Substitutions in a minibinder against a ChsH2 OB-fold protein

The target is a ChsH2 C-terminal OB-fold domain-containing protein from Nevskiaceae, or possibly one domain of it.

Target sequence: MSEPSAPPISKRRSGQVMGGAFVSDPRCVVKGDKVIGVRCAHCRYPTSPPAPWCPACQHREQVEAEFGPGGTVWASTLVQIPVGRWAPPYAMAYIDLDDGPRVIAHLEAPAILAVGTRVNIVGGDDGDLIVRLA

Starting binder, 64 residues: GDYYVRINDDDAEAEADVDGDVVTITVTHGDKSATLIFRDDDPDEPVFLEATVDENGNIAVFLQ

A model of the two together, with the target as the first chain:
């Protein structure tokens, strides 16, 4: 089947309101042009944000790691509904970072990018990762 | 794989355009539309998407 046969059940997604919640949101930690996460001490699986144990092999020891700045667009969309503090239109993408992992980011410009486009992390914005065309 | 779009509006429609492993999903509602482009890099797995139409007819499409 190419589409669901039942009516969708959905709520408008809650965004985070402007204020202290965005400052304390641990969704992404960015230092300069790198996103901070972990690698599994056993299998080296990359994770950002960190999980309490490795998603791939369930080992509990993980080592802090930095990822980026370069990556490749896996998916992109232009959002025309406000989600959290972001006023439309704003563009988002899922980015395959060169050393892993896949991360979600906002694009600097309000325009989608083609699959396969090279991008670089430019920084964070209150827990949201920001990337631009390389 | 197969592409399933859950939409919160009965009048909205979804279409898929597939070019190799690159998929473009277009959701339309009235004179408005929204797109999401992605690489279907695991073709044996179905892909689930969600589309939301707000009270003004604006559209957002996300991968689930």
């Amino acid at each position: 089947m190419s589409e669901p046969s039942a009516p969708p059940i959905s709520k408008r997604r809650s965004g985070q309101v402007m204020g202290g919640a965005f400052v304390s949101d641990p969704r992404c930690v960015v230092k300069g042009d790198k996103v901070i996460g972990v690698r599994c001490a056993h299998c080296r699986y990359p994770t950002s944000p960190p999980a309490p144990w490795c998603p791939a092999c369930q080992h509990r020891e993980q080592v802090e790691a930095e990822f980026g700045p370069g990556g490749t667009v896996w998916a992109s969309t232009l959002v025309q509904i406000p989600v959290g503090r972001w006023a439309p239109p704003y563009a988002m993408a899922y980015i395959d970072l060169d050393d892993g992992p896949r991360v979600i980011a906002h694009l600097e410009a309000p325009a989608i990018l083609a699959v396969g486009t090279r991008v670089n992390i430019v920084g964070g914005d209150d827990g949201d990762l920001i990337v631009r065309l390389a | 794989g197969d592409y399933y779009v859950r939409i919160n509006d009965d009048d909205a429609e979804a279409e898929a355009d597939v070019d190799g492993d690159v998929v473009t999903i277009t959701v339309t509602h009235g004179d408005k539309s929204a797109t999401l482009i992605f690489r279907d890099d695991d073709p044996d797995e179905p892909v689930f998407l969600e589309a939301t139409v707000d009270e003004n007819g604006n559209i957002a499409v996300f991968l689930q």

Every structure and every effect on binding described here is a computed prediction, not a measurement.

Judge the binder with Tyr4 to Ser and Val61 to Pro: does predicted binding drop? Yes, steeply, so the starting design remains the reference. Val61, in the binder's last strand, makes a backbone hydrogen bond to target Thr77. Pro61 loses it and only grazes target Phe22, while position 4 gives up a faint touch on target Pro4. The binder shifts, losing packing on target Thr77 and Ile81. Proline, lacking a backbone NH, is the likely culprit, though neither substitution is tested alone.

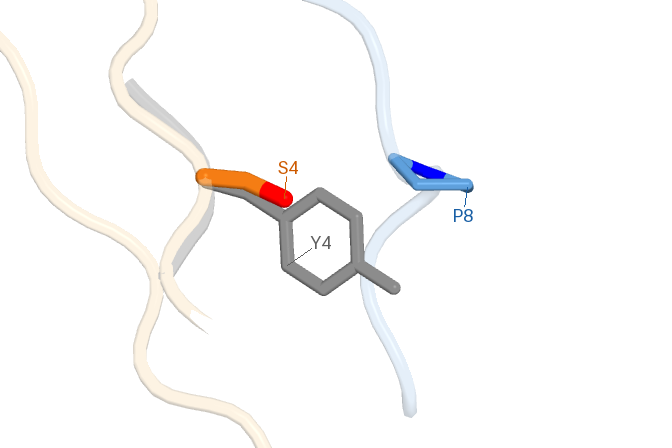
Tyr4 to Ser near target Pro8, with the old side chain gray, the new one orange and target residues blue. Only one of the repeated predictions is pictured each time, with dashes for its possible hydrogen bonds; only those that persist from model to model count as bonds in the text.

True or false: Tyr3 to Leu with Glu15 to Asp makes a weaker binder. True, it is predicted to be weaker. These positions, in the binder's first and second strands, have no steady target contact before or after. The pose shifts, but the contacts do not explain the decline.

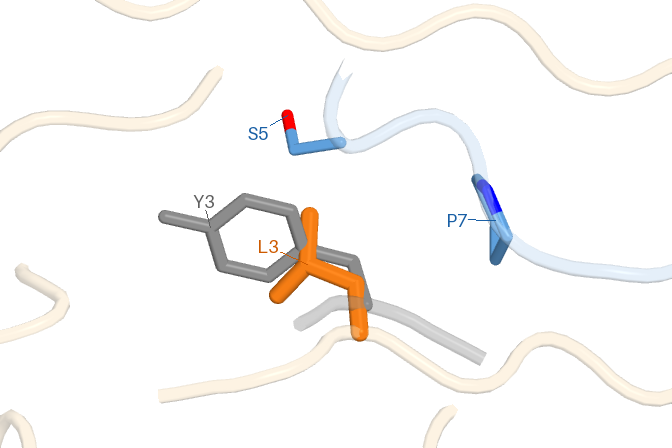
Tyr3 to Leu, with target Ser5 and Pro7.

Is the Ala16 to Val variant a stronger binder? No, it is modelled as weaker. Neither side chain steadily touches the target from this second-strand position. The binder moves, adding contacts from its Asp41 to target Trp74 and its Ile59 to target Gln80, so extra contacts need not mean a better design.

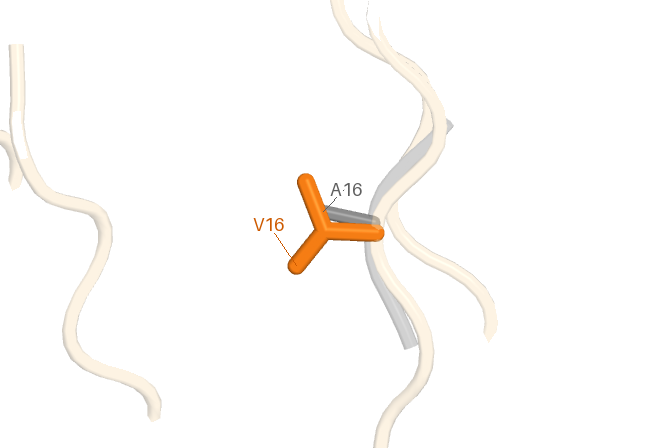
Ala16 to Val, with no target residue close enough to draw.

Does Asp10 to Phe with Arg39 to Ile compromise recognition of the target? Yes, severely: no reliable complex is predicted. Binder Asp10 lies in a loop without steady target contact, but Arg39, in the fourth strand, hydrogen-bonds through its backbone to target Trp74 and rests against target Val115. A shorter, branched side chain may disturb that pairing, although the loop substitution could also contribute.

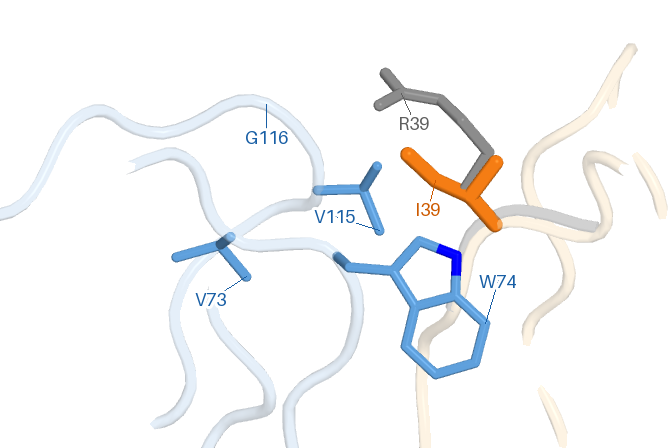
Arg39 to Ile overlaid on the reference pose, with target Trp74 and Val115.

If Ala14 to Asp were adopted, would it be worth keeping? No, computed binding declines. This second-strand position makes no steady target contact either way, yet the pose shifts and binder Ile37 picks up target Ala114. Aspartate is generally a poor strand former, so the cost may lie in the binder's own fold.

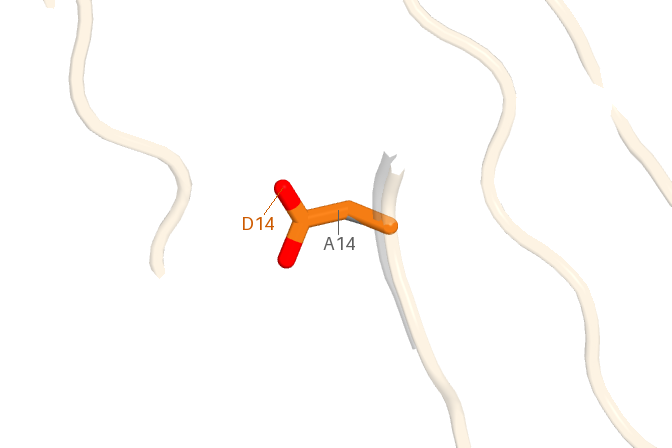
Ala14 to Asp, with no target residue near enough to show.

Judge the variant with Phe38 to Leu and Ala60 to Pro: does binding drop? Yes, the prediction falls sharply, leaving no trustworthy pose. In the reference, fourth-strand Phe38 lies against target Ala75 and last-strand Ala60 against target Ile81. Proline may distort this contacting strand, but its effect cannot be separated from the loss of the aromatic ring.

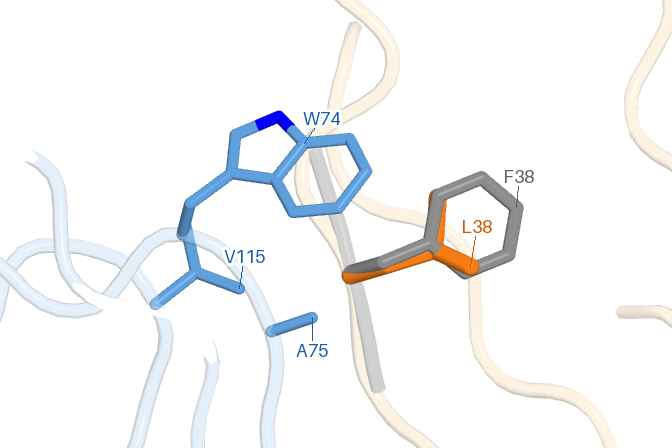
Phe38 to Leu overlaid on the reference pose, with target Trp74, Ala75 and Val115.

True or false: Asp9 to Val with Phe62 to His weakens binding. True, it is predicted to be far weaker, and the binder cannot be placed with confidence. Its loop residue Asp9 has no steady target contact, whereas Phe62, in its last strand, covers target Val79. A smaller, polar ring plausibly suits that hydrophobic spot poorly, though Val9 may share the blame.

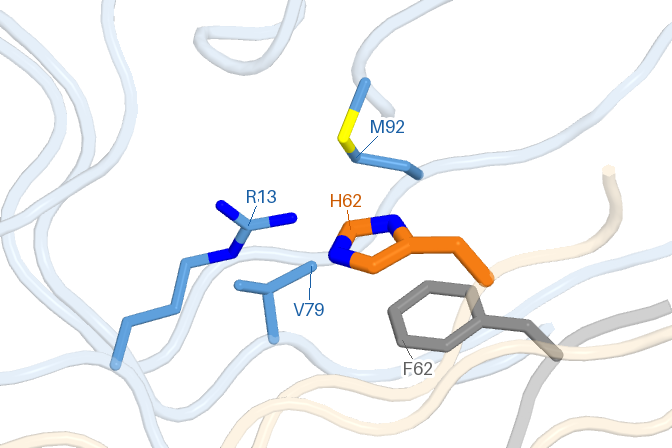
Phe62 to His, with target Arg13, Val79 and Met92.

Is the Ile59 to Leu variant a stronger binder? No, it is expected to bind about as well. Last-strand Ile59 only brushes target Gln80 and Ile81, while Leu59 forms a backbone hydrogen bond with Gln80. The binder also gains contacts with target Pro7, Pro8 and Ile9, to no evident benefit, and the reference keeps isoleucine.

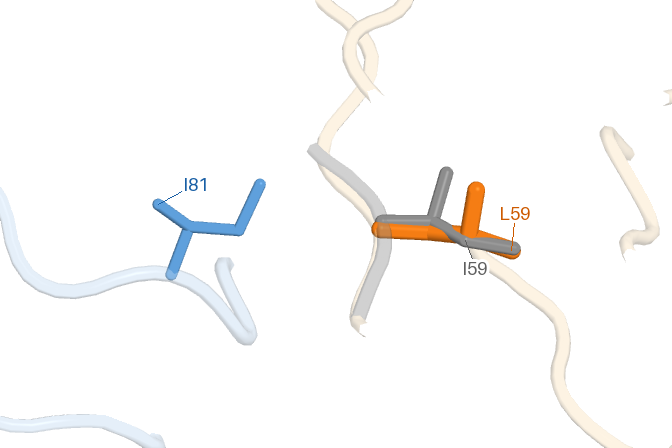
Ile59 to Leu, beside target Ile81.

Does Asp31 to Asn compromise recognition? No, predicted recognition is essentially unaffected. Neither residue holds a contact with the target from this binder loop, so the charge seems unimportant. The reference is unchanged.

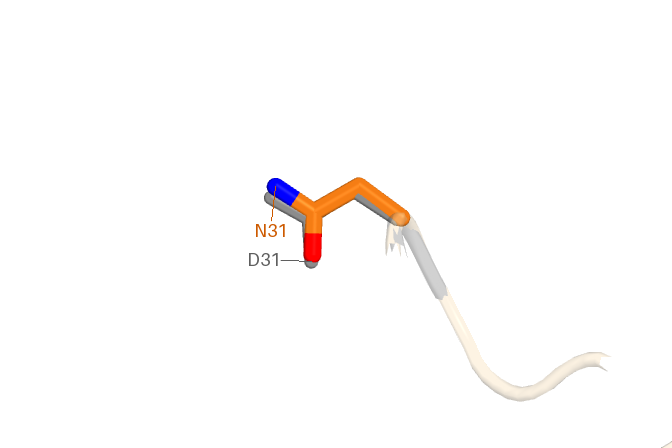
Asp31 to Asn, with no target residue within drawing range.

If Ala60 to Ser were adopted, would it be worth keeping? Yes, predicted binding improves, and this design becomes the reference. Like alanine, serine sits against target Ile81, but its hydroxyl also hydrogen-bonds to the target backbone at Gln80 and Ile81. Binder Ile59 gains a backbone bond to Gln80, and binder Arg39 now leans on target Trp74. The gain probably comes from giving the target's backbone a polar partner without sacrificing packing.

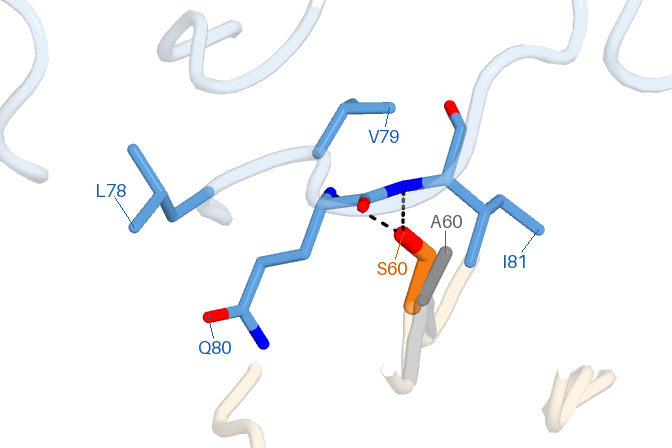
Ala60 to Ser, with target Leu78, Val79, Gln80 and Ile81.

Judge the Val5 to Thr variant: does binding drop? Yes, it drops in the model. In the Ser60 reference, first-strand Val5 makes a backbone hydrogen bond with target Ser10; Thr5 has no steady contact. The pose shifts, bringing binder Phe62 against target Thr77. Threonine offers the same backbone groups, so its polarity may act indirectly, by altering how the strand sits.

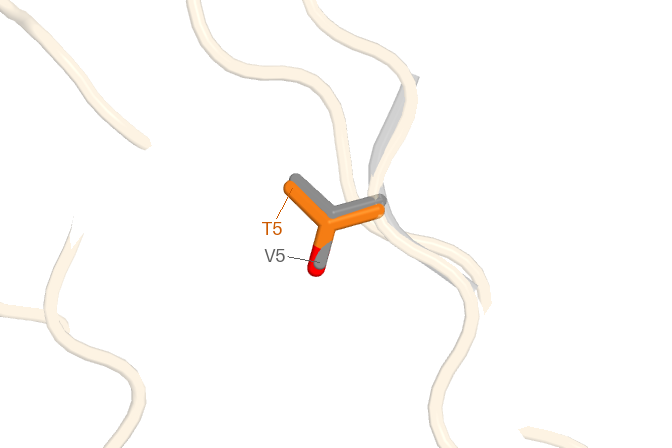
Val5 to Thr, with no target residue close enough to draw.

True or false: Tyr4 to Met with Val22 to Leu makes a weaker binder. True, predicted binding is much weaker. Binder position 4 trades target Glu3 for target Arg12, while third-strand Leu22 meets target Val115 just as valine does. Binder Ile37 gains target Ile112 and Ala114, but binder Arg39 stops packing against target Trp74. The longer leucine may crowd this area, or the tyrosine may be missed; these small changes do not settle it.

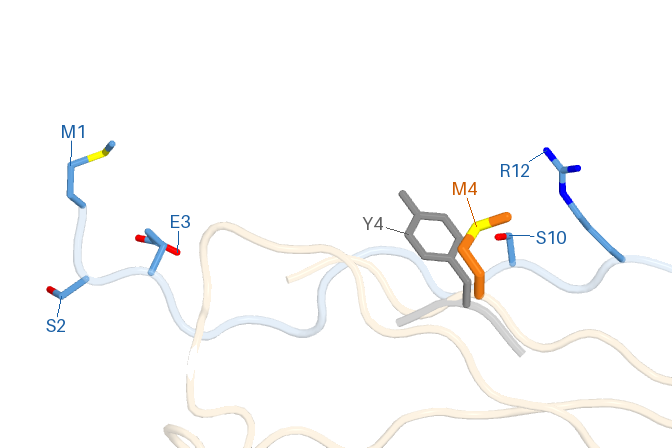
Tyr4 to Met, with target Glu3, Ser10 and Arg12.

Is the variant with Asp2 to Leu and Ile59 to Phe a stronger binder? No, computed binding is about the same, and neither substitution is kept. Near the binder's N terminus, Leu2 settles on target Pro8, which aspartate only skims, and binder Asp54 gains target Pro82. Phe59 retains the bond to target Gln80. That bond uses the binder's backbone, which may explain why different hydrophobic side chains serve.

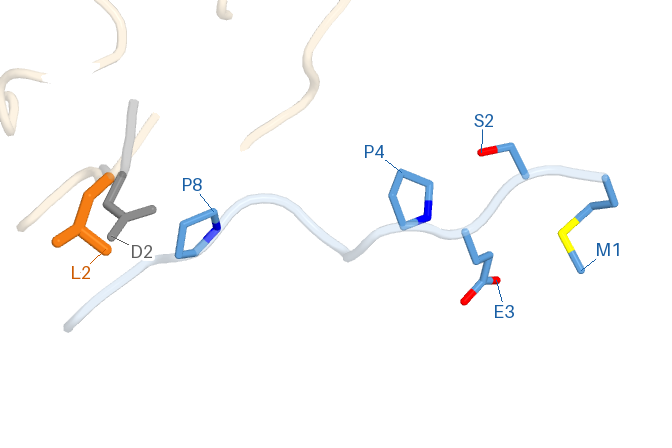
Asp2 to Leu, with target Glu3, Pro4 and Pro8.

Does Phe38 to His with Ile59 to Leu compromise recognition? No, modelled recognition holds steady, and the reference stands. Binder His38 still lies against target Ala75, and Leu59 keeps the backbone bond to target Gln80. New contacts with target Pro7 bring no clear gain. Position 38 seems to accept a more polar ring.

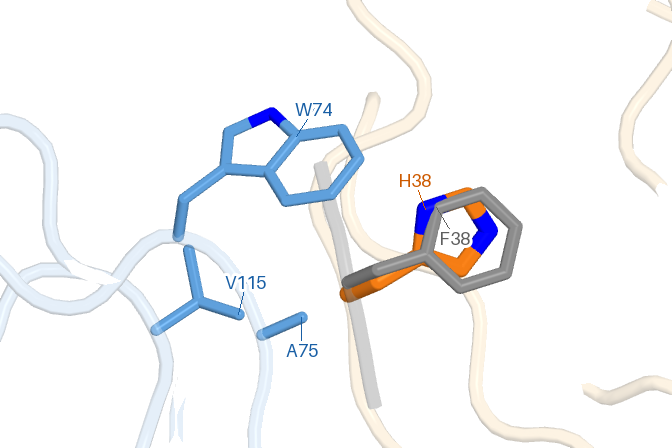
Phe38 to His, with target Trp74, Ala75 and Val115.

If Phe62 to Tyr were adopted, would it be worth keeping? No, predicted binding declines. Binder Phe62 nestles against target Phe22 and Val79, whereas tyrosine loses both and merely grazes target Met18. The added hydroxyl probably fits this nonpolar patch badly, in keeping with the earlier design carrying histidine here.

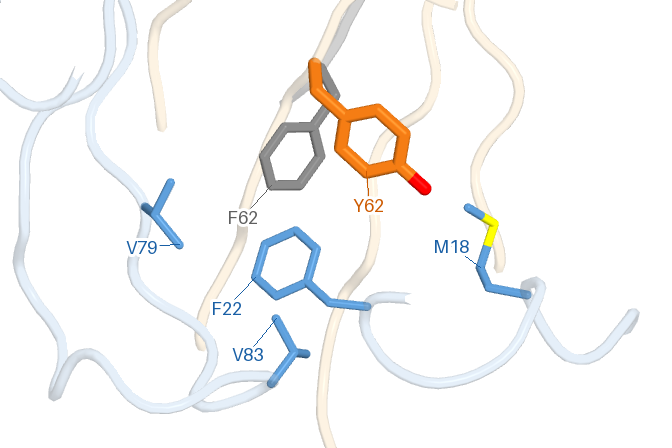
Phe62 to Tyr, with target Met18, Phe22, Val79 and Val83.

Judge the variant with Ser60 to Asn and Leu63 to Ala: does binding drop? No, it is predicted to hold steady, and the reference stays. Binder Asn60 preserves the hydrogen bonds to the backbone of target Gln80 and Ile81 and also touches target Val79. Ala63 still meets target Trp74 and Tyr94, adding a backbone bond to Tyr94. Elsewhere the binder gains contact with target Met18, and its Phe38 replaces its Arg39 against Trp74. Asparagine appears able to do serine's job, though the substitutions could offset each other.

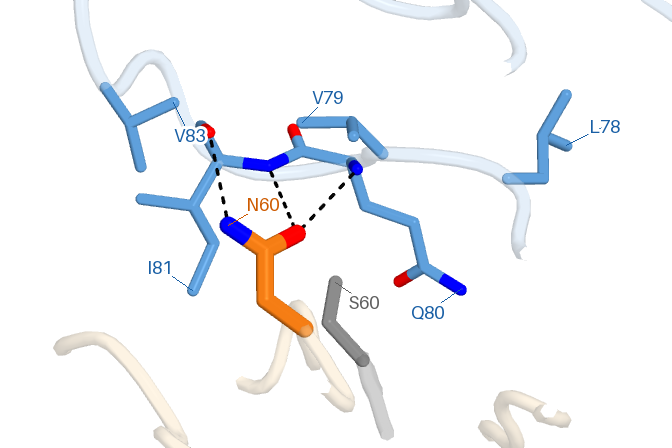
Ser60 to Asn, with target Val79, Gln80 and Ile81.

True or false: Ser33 to Glu with Thr52 to Ile makes a weaker binder. False, it is predicted to be stronger, and both substitutions enter the reference. The pose shifts, but fourth-strand Glu33 keeps serine's backbone bond to target Gln80, and fifth-strand Ile52 meets target Ile81 as threonine does. A fully nonpolar side chain plausibly suits Ile81 better, although neither substitution can be credited alone.

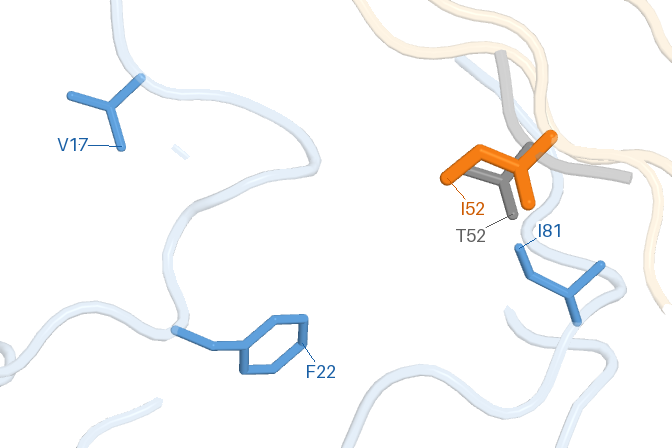
Thr52 to Ile, with target Val17, Phe22 and Ile81.

Is the variant with Leu36 to Glu and Asp41 to Glu a stronger binder? No, it is computed to be far weaker, with no dependable pose. In the reference, fourth-strand Leu36 packs against target Thr77, while loop residue Asp41 hydrogen-bonds to target Trp74 and forms a salt bridge with target Arg102. Glu36 would put charge into a packed site, and the longer Glu41 might misalign those polar bonds. Either could be responsible.

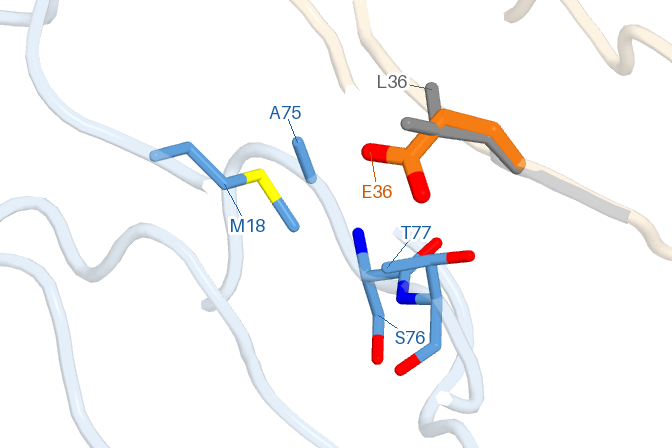
Leu36 to Glu overlaid on the reference pose, with target Met18, Ala75, Ser76 and Thr77.

The best design overall carries Ser33 to Glu, Thr52 to Ile and Ala60 to Ser. It has a confidently modelled interface and is predicted to bind far better than the start.

Final binder: GDYYVRINDDDAEAEADVDGDVVTITVTHGDKEATLIFRDDDPDEPVFLEAIVDENGNISVFLQ

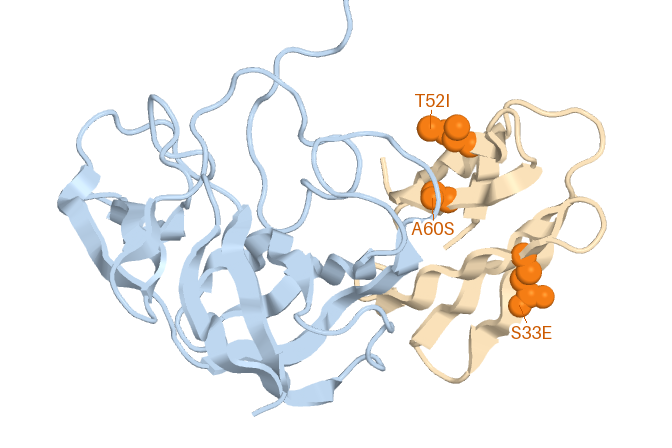
The final complex, with the target pale blue, the binder pale orange and the substituted side chains as orange spheres.

What does this target want from a binder? The predictions favor strands that engage its stretch from Trp74 to Ile81, with backbone hydrogen bonds from binder positions 33, 35, 37, 39, 59 and 61. Around these they favor nonpolar packing: binder Phe62 on target Val79, Ile52 on target Ile81, Leu36 on target Thr77, and Val22 and Ile37 on target Val115. Binder position 60 does best with a small polar side chain, serine or perhaps asparagine, that reaches the target backbone at Gln80 and Ile81. Binder Arg39 and Asp41 are best retained beside target Trp74 and Arg102.

There appears to be latitude at binder positions 31 and 59, for histidine at 38 and possibly for alanine at 63. The predictions disfavor polar rings at 62 and, on the evidence of paired substitutions only, proline at 60 or 61, charge at 36 and replacement of Tyr4. They also counsel care in the binder's first two strands, where even positions without steady target contact can shift the pose and weaken modelled binding.